Trial mutants of an antibody Fv at a lysine-and-aspartate site

One exposed lysine marks out the site studied here, for the same surface also carries a group of aspartates. A binder therefore had to meet positive and negative charge within one footprint, along with the greasy residues between them. The target was the polymerase nucleotidyl transferase domain-containing protein from the DPANN group, and the binder was an antibody Fv. Every structure and every change in binding described below was computed, not measured.

Target sequence: MGKKTELNRNLREFVQKVSSDIKITEMYLFGSRAWGKPRKDSDVDLLVVSSKFKKKQKLSRAPSLYLAWDLKYPVDFLCLTPEEFKEKQKIKWSLVNQIVKEGIKVV

Starting Fv, heavy chain then light chain: VH: QVQLKQSGPGLVQPSQSLSITCTVSGFFLTENSIHWVRQSPGKGLEWLGVIESDGDRHYNTPFTSRLSINKDNSKSQVFFKMNSLQSNDTAIYYCARPKFDTSWHVMYWGQGTLVTVSA VL: DILLTQSPVILSVSPGERVSFSCRASQSKLSVFHWYQQRTNGSPRLLIKYNSNKRSGIPSRFSGSGSGTDFTLSINSVESEDIADYYCQQVNEDYITFGAGTKLELK

Modelled complex:
């Protein structure tokens, strides 16, 4: 519990760090660090929702987040628009549905 | 466990078509894209194309006229077809997956299918 | 349109030495770079994603850096299992291209 609490605080600080460029309206921690048995080098898997992604191709959504990332964890970003997030979370058994139900909401 | 297993013919006659099936396990094709890359001694690694989780397809420009990528989500299979093969199409062909649909870095690779186009 | 030049073609080193692999893009564009390792008879293996973010499970001796047109993969103390070919890849909105590779061998 202490390690997840520290990670969650660090993630909230990251959200503030990027807020002038990317307004993150939703962020969830998922994967092994949320619902599994993480290893020291396990990825921090993050669902990131922002309207700033609306006019970006899927490939172009993550780079600025990676460039701003200064935590000592490997990270991967699943980057969705608010519309995509709303649509995908309604699909039963989808990854996004699981993230909303079982993930750890950071924002 | 994420796995990509490839099947298909290894020897192809000139002007014939190549078909490779990539059968996946440990994930859903409705949530993940599958990329195709080939590797030859003269050209190294070449990106061929992708089928996205929603079924959209993007092919590298030199291959648009002869490449077709399709899938069956319920069978967890991706079908790669390339027409009009010539000897310079001899290569190892890979299917591969990024970690997330919004990533195009290739994280998981199939074992490869050596395709030889006879002279 | 973006050509990747990897140098040198061959790196010959002794175990324990630090090595650097160079990847230079022919023009600056909104691209991200990934690095792959390929051992003899093996499939390519992702090492570094998005310029500098190490994939989970990759040994700490590997690191990536660079910006603009110049990118570097480093191994700070080469081990025998690192003998392989190393490829850089660029991805932008228009194109995915690979470098020709650098071979790492032991003296």
């Amino acid at each position: 519990m202490g390690k997840k609490t520290e990670l969650n605080r660090n993630l909230r600080e990251f959200v503030q760090k990027v807020s002038s460029d990317i307004k993150i309206t939703e962020m969830y921690l998922f994967g092994s660090r949320a619902w599994g048995k993480p290893r020291k080098d396990s990825d921090v898997d993050l669902l990131v929702v922002s309207s700033k992604f609306k006019k970006k191709q899927k490939l172009s959504r993550a780079p600025s987040l990676y460039l701003a990332w200064d935590l000592k964890y490997p990270v991967d970003f699943l980057c969705l628009t608010p519309e995509e997030f709303k649509e995908k979370q309604k699909i039963k058994w989808s990854l996004v549905n699981q993230i909303v139900k079982e993930g750890i909401k950071v924002v | 466990q994420v796995q990509l297993k490839q099947s298909g013919p290894g020897l192809v006659q000139p002007s014939q078509s190549l078909s490779i099936t990539c059968t996946v396990s440990g994930f859903f094709l409705t949530e993940n894209s599958i990329h195709w890359v080939r590797q030859s001694p003269g050209k190294g690694l070449e990106w061929l194309g992708v089928i996205e989780s929603d079924g959209d397809r993007h092919y590298n420009t030199p291959f648009t006229s002869r490449l077709s990528i399709n899938k069956d989500n319920s069978k967890s299979q991706v079908f790669f077809k390339m027409n009009s093969l010539q000897s310079n199409d001899t290569a190892i062909y890979y299917c591969a997956r990024p970690k997330f649909d919004t990533s195009w870095h290739v994280m998981y690779w199939g074992q490869g299918t050596l395709v030889t186009v006879s002279a | 349109d973006i050509l990747l030049t990897q140098s040198p073609v061959i790196l010959s080193v002794s175990p324990g030495e630090r090595v650097s692999f160079s990847c230079r893009a022919s023009q600056s564009k909104l691209s991200v770079f990934h690095w792959y390792q390929q051992r003899t008879n093996g499939s390519p293996r992702l090492l570094i994603k998005y310029n500098s973010n190490k994939r989970s499970g990759i040994p700490s001796r590997f690191s990536g850096s660079g910006s603009g047109t110049d990118f570097t993969l480093s191994i700070n103390s080469v081990e025998s299992e690192d003998i392989a070919d190393y490829y850089c890849q660029q991805v932008n909105e228009d194109y995915i291209t690979f470098g020709a590779g650098t071979k790492l061998e032991l003296k």

Residues are numbered sequentially along each chain. The lysine is target K58, on a helix; the aspartates are D43, D45 and D76. In the starting model, heavy D101 formed a salt bridge with K58, while heavy K99 did the same with all three aspartates. Heavy F100, between them in CDR-H3, lay against F30, D45, D76, F77 and L78.

1. The first mutant carried two CDR-H3 substitutions, heavy D101I and T102I. D101 held the salt bridge with K58; T102 lay against K58 and C79, and its side chain hydrogen-bonded to the backbone of F77 and C79. If tested, this mutant should come out far behind the current lead, so the starting design was kept. Neither isoleucine was placed with confidence in the model. A likely reason is that isoleucine can offer neither a charge to the lysine nor a side-chain hydrogen bond to the strand.

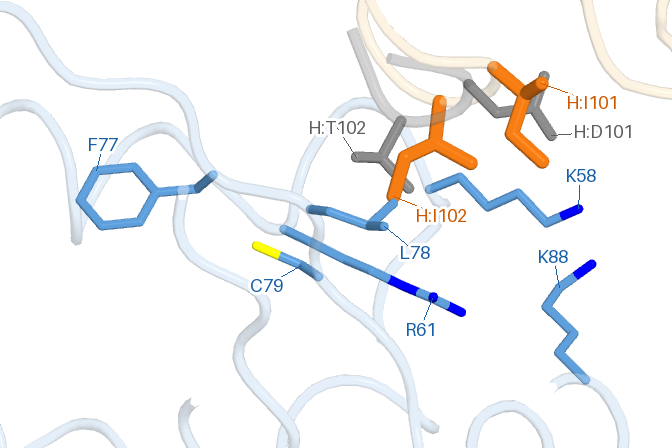
Close-up of heavy D101I and T102I with target residues K58, F77 and C79; old side chains are gray, new ones orange and target residues blue. These views use one predicted model apiece and draw its polar contacts as dashes; the text counts only contacts that most of the models share.

2. The second mutant combined heavy D101E with light V91A. D101 was again the partner of K58, while V91, in CDR-L3, had no steady contact with the target. The pair was likely a better binder than the current lead, and both substitutions were carried forward. E101 lay against K58, though without a recorded salt bridge, and A91 still made no steady contact. Glutamate keeps the negative charge that suits a lysine, but the contacts alone do not explain the gain.

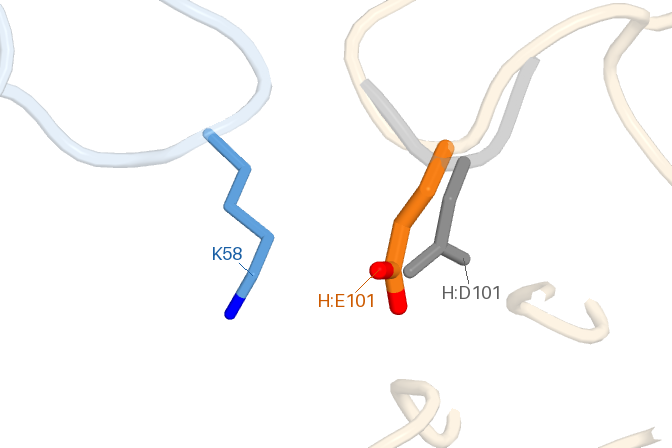
Close-up of heavy D101E with target residue K58.

3. Next came heavy F100Y with light S31I. F100 was in its starting position against F30, D45, D76, F77 and L78; S31, in CDR-L1, only grazed L67. With both installed, the binder was predicted to prove equivalent to the current lead, which stayed unchanged. Y100 kept most of the old surface, exchanged F77 for L95 and added a hydrogen bond to D45. I31 still only grazed L67. The tyrosine hydroxyl found a polar partner, yet this brought no predicted gain.

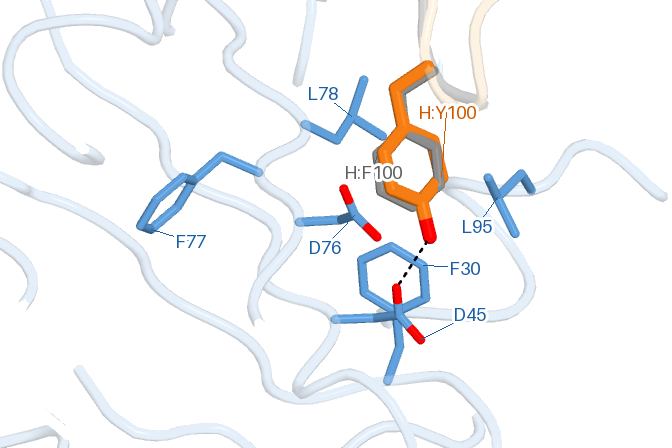
Close-up of heavy F100Y with target residues F30, D45, D76, F77, L78 and L95.

4. The fourth mutant paired heavy E31G, in CDR-H1, with heavy D54Y, in CDR-H2. E31 lay against S94 and hydrogen-bonded through its side chain to the backbone of L95; D54 formed a salt bridge with K58. Together the substitutions likely made a looser binder than the current lead, and neither was kept. G31 had no steady contact, and Y54 merely grazed K88 and I91. The likely cost was the loss of polar and charged side chains, though the two losses cannot be told apart.

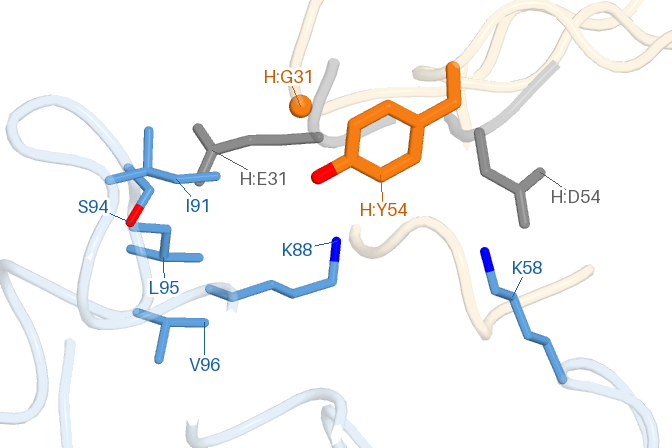
Close-up of heavy E31G and D54Y with target residues K58, K88, I91, S94 and L95.

5. Here heavy W104Y, in CDR-H3, was joined by light S31I, seen once before. W104 lay against L59, S60 and P63, and S31 grazed L67. As far as binding the target goes, the pair was predicted to be beneficial, and both substitutions entered the lead. Y104 kept L59 and P63 and gained a side-chain hydrogen bond to the backbone of L59, while I31 touched no more than S31 had. Tyrosine may suit this spot because it joins an aromatic face to a polar group, but its share of the gain was not isolated.

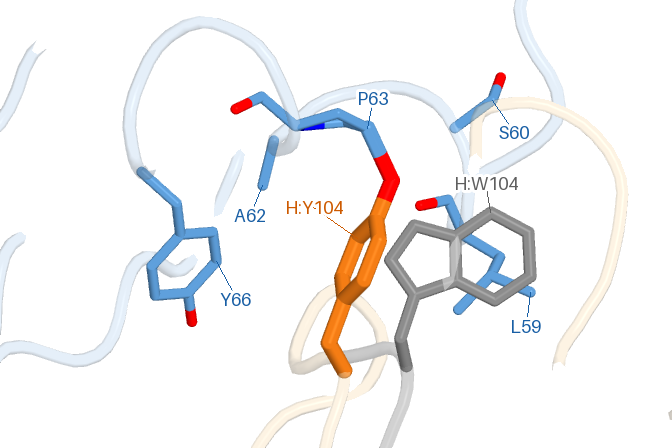
Close-up of heavy W104Y with target residues L59, S60, P63 and Y66.

6. Three substitutions followed: heavy S53R, heavy F100M and light D94L. S53 grazed K58 and K88, F100 lay against F30, D45, D76 and L78, and D94 grazed Q57. Predicted affinity for this mutant went down, and by a large margin, so the lead stood. R53 sat close to K58 and K88, M100 still covered F30, D45 and D76, and L94 lost its footing. Heavy E52 also lost its contacts with K58. Like charges near the lysines are a plausible cause, though not a proven one.

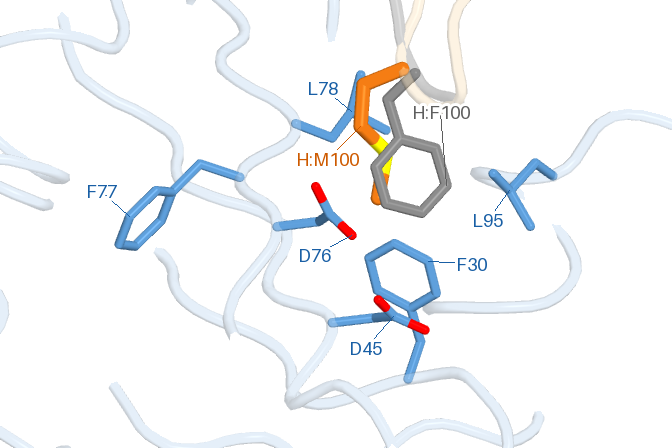
Close-up of heavy F100M with target residues F30, D45, D76, F77 and L78.

7. The next mutant held heavy H58Y, in CDR-H2, and heavy E101R. H58 lay against Q57 and hydrogen-bonded to it; E101 lay against K58. If tested, this mutant should come out far behind the current lead, and it was set aside. Y58 found no steady contact, and R101 was left near K58 and K88. Reversing the charge at 101 probably set positive against positive, although the loss at Q57 came with it.

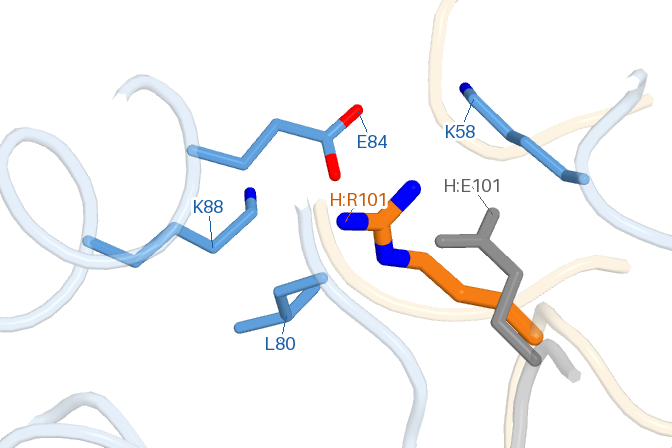
Close-up of heavy E101R with target residues K58 and K88.

8. Heavy K99A, light N53F and light E93N were then tried together. K99 held salt bridges with D43, D45 and D76; N53, in CDR-L2, lay against P74; and the backbone of E93 hydrogen-bonded to S60. The mutant was likely a poorer binder than the current lead, which was retained. A99 only grazed D76, F53 added W69 to P74, and N93 lost the hydrogen bond. Alanine cannot answer the aspartates' charge, and the extra aromatic contact did not make up the predicted deficit.

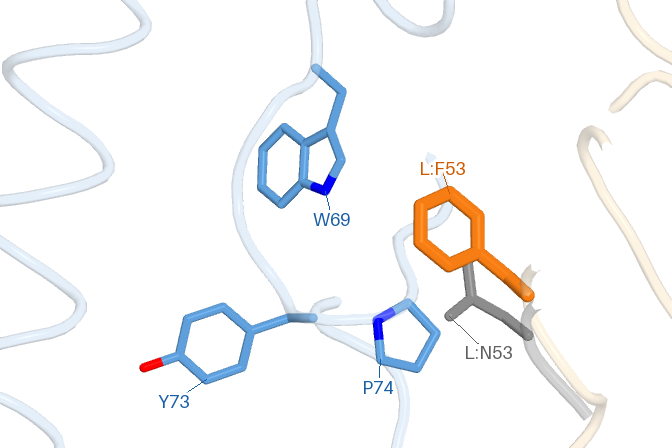
Close-up of light N53F with target residues W69, Y73 and P74.

9. The ninth mutant changed CDR-H3 twice, with heavy F100E and S103M. F100 lay against F30, D45, D76 and L78, while S103 grazed L59, Y66, D76 and F77. With these installed, the binder was predicted to prove far inferior, and the lead did not change. The modelled pose shifted: E100 only grazed L78 and L95, M103 lay against D76, and the salt bridges to K58 from heavy E52 and D54 were lost. A likely reason is that glutamate put a negative charge where the target offers grease and aspartates.

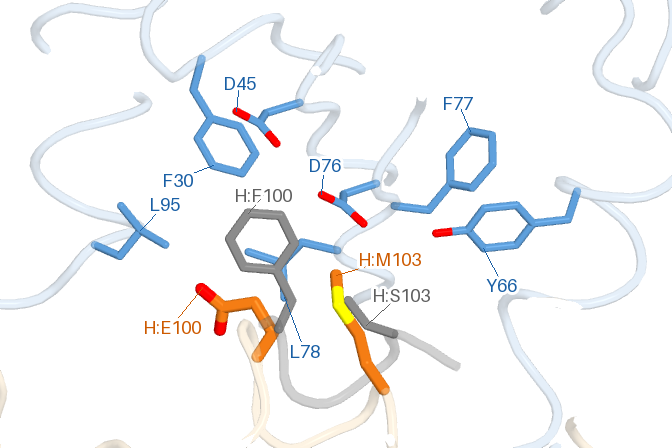
Close-up of heavy F100E and S103M with target residues F30, D45, Y66, D76, F77 and L78.

10. Heavy F100L was combined with two CDR-L3 substitutions, light N92Y and D94Y. F100 had the same four neighbors as before, N92 had no steady contact, and D94 grazed Q57. The trio likely made a tighter binder than the current lead, and all three were carried forward. L100 kept F30 and D76, and Y92 grazed P63. Y94 lay against Q57 and L59 and hydrogen-bonded through its side chain to the backbone of K58 and L59. Light I31 now reached Y66 and L67. The new tyrosine contacts at 94 are the likeliest source of the gain, but no mutant separated the three.

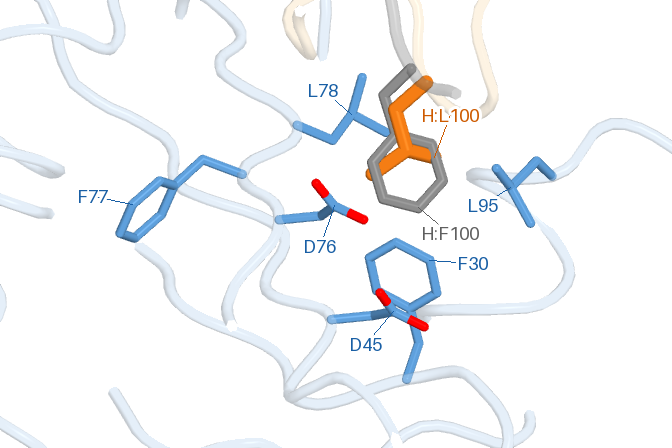
Close-up of heavy F100L with target residues F30, D45, D76, F77 and L78.

11. Heavy D54E and T102Y came next. D54 formed its salt bridge with K58; T102 lay against K58 and hydrogen-bonded to the backbone of F77 and C79. As far as binding goes, the pair was predicted to be detrimental, and the lead was kept. E54 held K58 and also reached K88, but Y102 kept only K58, and the pose shifted. The larger tyrosine probably fitted less well than threonine, since the hydrogen bonds to the strand were gone.

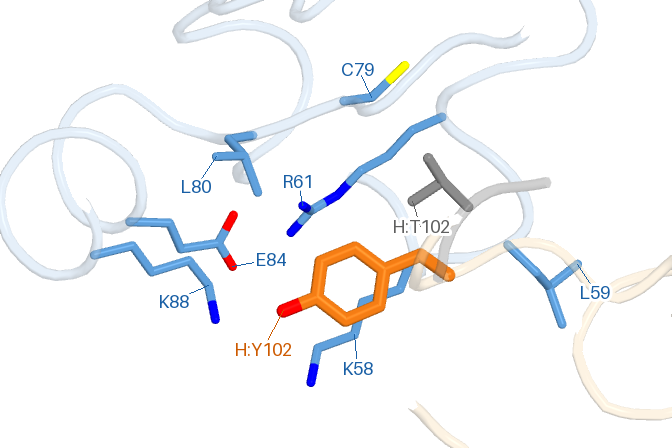
Close-up of heavy T102Y with target residues K58, C79 and K88.

12. This mutant joined heavy H105F, in CDR-H3, to light N53F. H105 grazed D76, and N53 lay against P74. Predicted affinity went down, and neither substitution was kept. F105 still grazed D76, while F53 moved to Y66 and W69 in a shifted pose. Heavy H58 lost Q57, and heavy Y104 lost Y66. The contacts show a rearrangement, but not which substitution caused it.

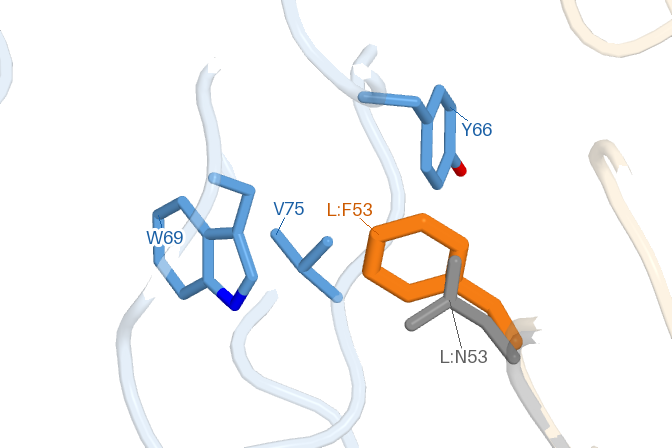
Close-up of light N53F, the old binder laid onto the new pose, with target residues Y66, W69 and V75.

13. Heavy F28L, in CDR-H1, was paired with heavy T102G. F28 grazed W93, and T102 had its contact with K58 and its hydrogen bonds to F77 and C79. If tested, the mutant should come out behind the current lead, which remained in place. L28 had no steady contact, and G102 only grazed K58 and L59. Glycine has no side chain to make those hydrogen bonds, a plausible part of the loss.

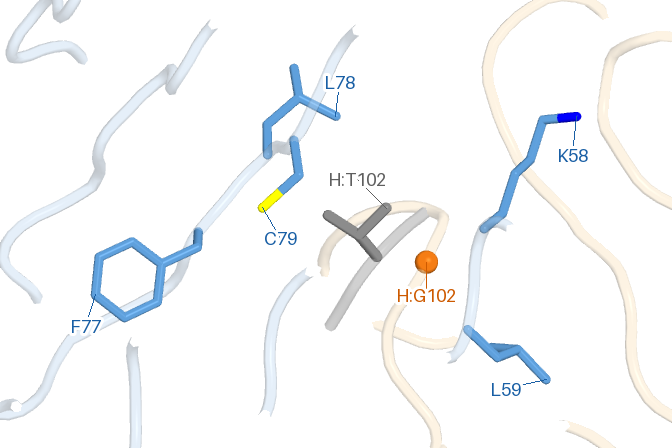
Close-up of heavy T102G with target residues K58, L59, F77 and C79.

14. Heavy T102G returned, now with light N53F. T102 had the contacts just described, and N53 lay against P74. This mutant was likely on par with the current lead, and so was not carried forward. G102 again only grazed K58 and L59, while F53 lay against K72, Y73 and P74. Either the threonine's hydrogen bonds matter less than they appear to, or the added aromatic contact offset their loss; the pair cannot say which.

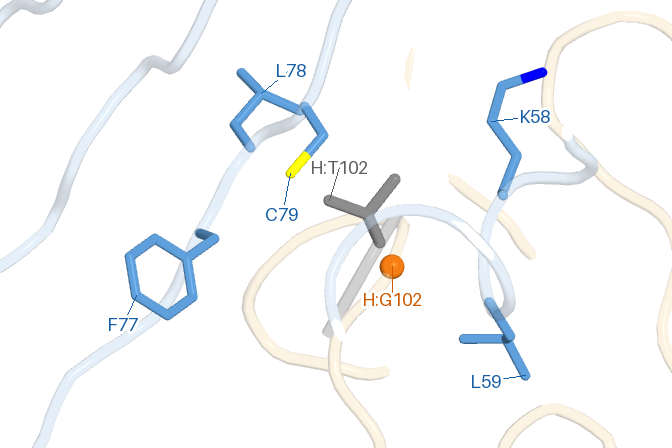
Close-up of heavy T102G, in its pairing with light N53F, with target residues K58, L59, F77 and C79.

15. Two light-chain substitutions followed, I31L and Y92M. I31 lay against Y66 and L67, and Y92 grazed P63. With them installed, the binder was predicted to prove inferior, and the lead was unchanged. L31 only grazed L67, and M92 had no steady contact. Light V32 also lost Y66, and light Y50 lost V75. Leucine is as greasy as isoleucine, so shape may matter more than polarity at 31, if that substitution was the cause.

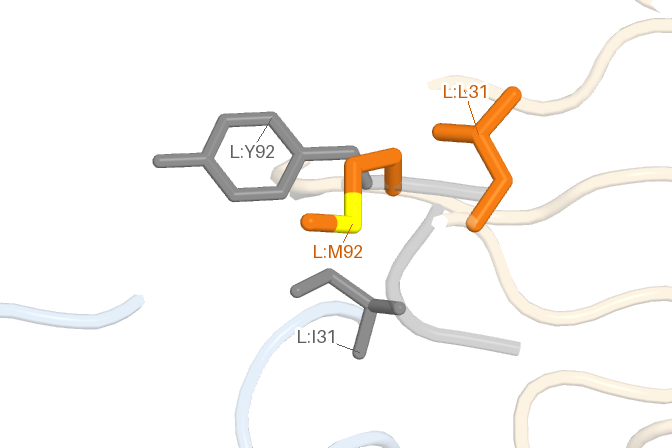
Close-up of light I31L and Y92M, the old binder laid onto the new pose, with no target residue close enough to be drawn.

16. Heavy T102G was tried once more, with heavy S103Q. T102 had its usual contacts, and S103 grazed L59, Y66, D76 and F77. The pair likely made a looser binder than the current lead, and it was dropped. Q103 hydrogen-bonded to Y66 and D76, but heavy Y104, light I31 and light V32 all lost their contact with Y66. The new polar contacts probably did not repay the lost packing around that tyrosine.

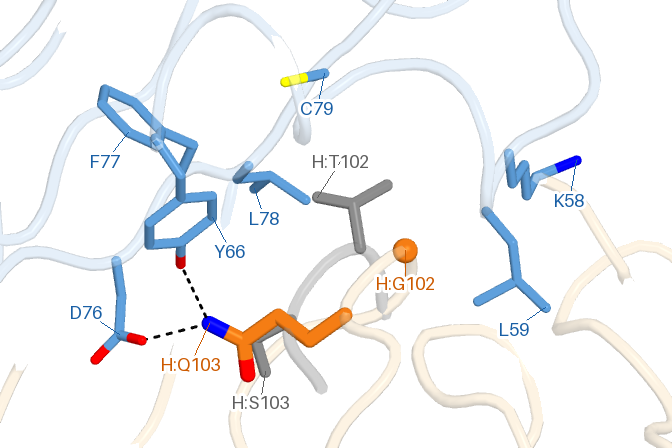
Close-up of heavy T102G and S103Q with target residues K58, Y66, D76, F77 and C79.

17. The last mutant carried heavy D54P and L100H. D54 formed its salt bridge with K58, and L100 lay against F30 and D76. As far as binding goes, the pair was predicted to be strongly detrimental, and the lead stood. P54 had no steady contact. H100 kept F30 and D76 and added L78, but the pose shifted and T102 lost its hydrogen bond to F77. Proline cannot supply the charge that K58 had been given, which may explain part of the fall.

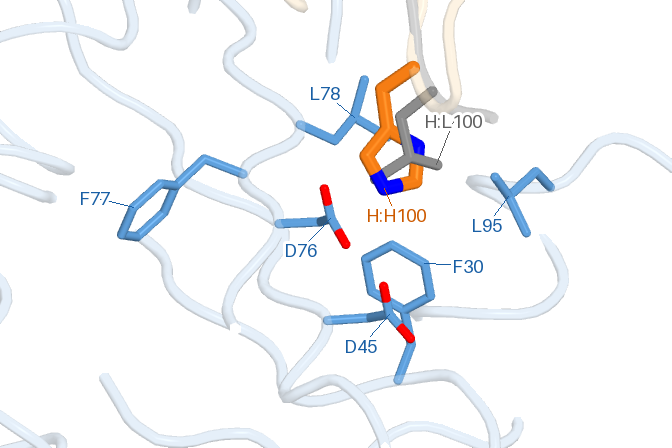
Close-up of heavy L100H with target residues F30, D45, D76, F77 and L78.

The best design overall was therefore the lead set by the tenth mutant, predicted to bind far better than the starting Fv. It carried heavy F100L, D101E and W104Y, and light S31I, V91A, N92Y and D94Y.

Final Fv, heavy chain then light chain: VH: QVQLKQSGPGLVQPSQSLSITCTVSGFFLTENSIHWVRQSPGKGLEWLGVIESDGDRHYNTPFTSRLSINKDNSKSQVFFKMNSLQSNDTAIYYCARPKLETSYHVMYWGQGTLVTVSA VL: DILLTQSPVILSVSPGERVSFSCRASQSKLIVFHWYQQRTNGSPRLLIKYNSNKRSGIPSRFSGSGSGTDFTLSINSVESEDIADYYCQQAYEYYITFGAGTKLELK

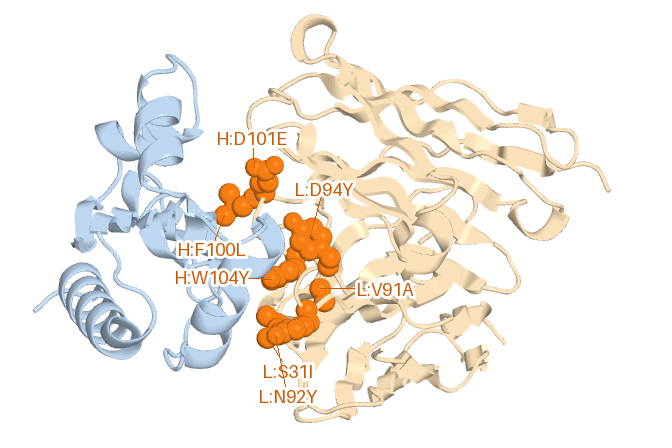
The whole final complex, target pale blue and binder pale orange, with the side chains that differ from the start shown as orange spheres.

What the predictions favor is a binder that matches the site's charges. Around K58 they favor acids: glutamate at heavy 101, aspartate at heavy 54 and glutamate at heavy 52. Arginine at 53 or 101 appeared only in mutants that fell far behind. Facing D43, D45 and D76, the lysines at heavy 99 and light 49 supply the opposite charge, and the one mutant lacking K99 was predicted to be poorer.

Between these charges, heavy 100 favors a greasy side chain. Leucine sits in the best design and tyrosine was tolerated in its pairing, whereas glutamate and histidine came with large predicted losses. Methionine did too, but beside an arginine that may have been to blame.

Tyrosines that combine an aromatic face with a hydrogen bond look well suited to L59, at heavy 104 and light 94. Isoleucine at light 31 rests against Y66 and L67, and contact with Y66 seems worth protecting. Threonine at heavy 102 is a reasonable choice but not a proven need, since glycine there came out level in one pairing and behind in two. Glutamate at heavy 31 is best left alone until it is tested by itself. Most substitutions were tried in company, so these preferences are guides to the next mutant, not settled rules.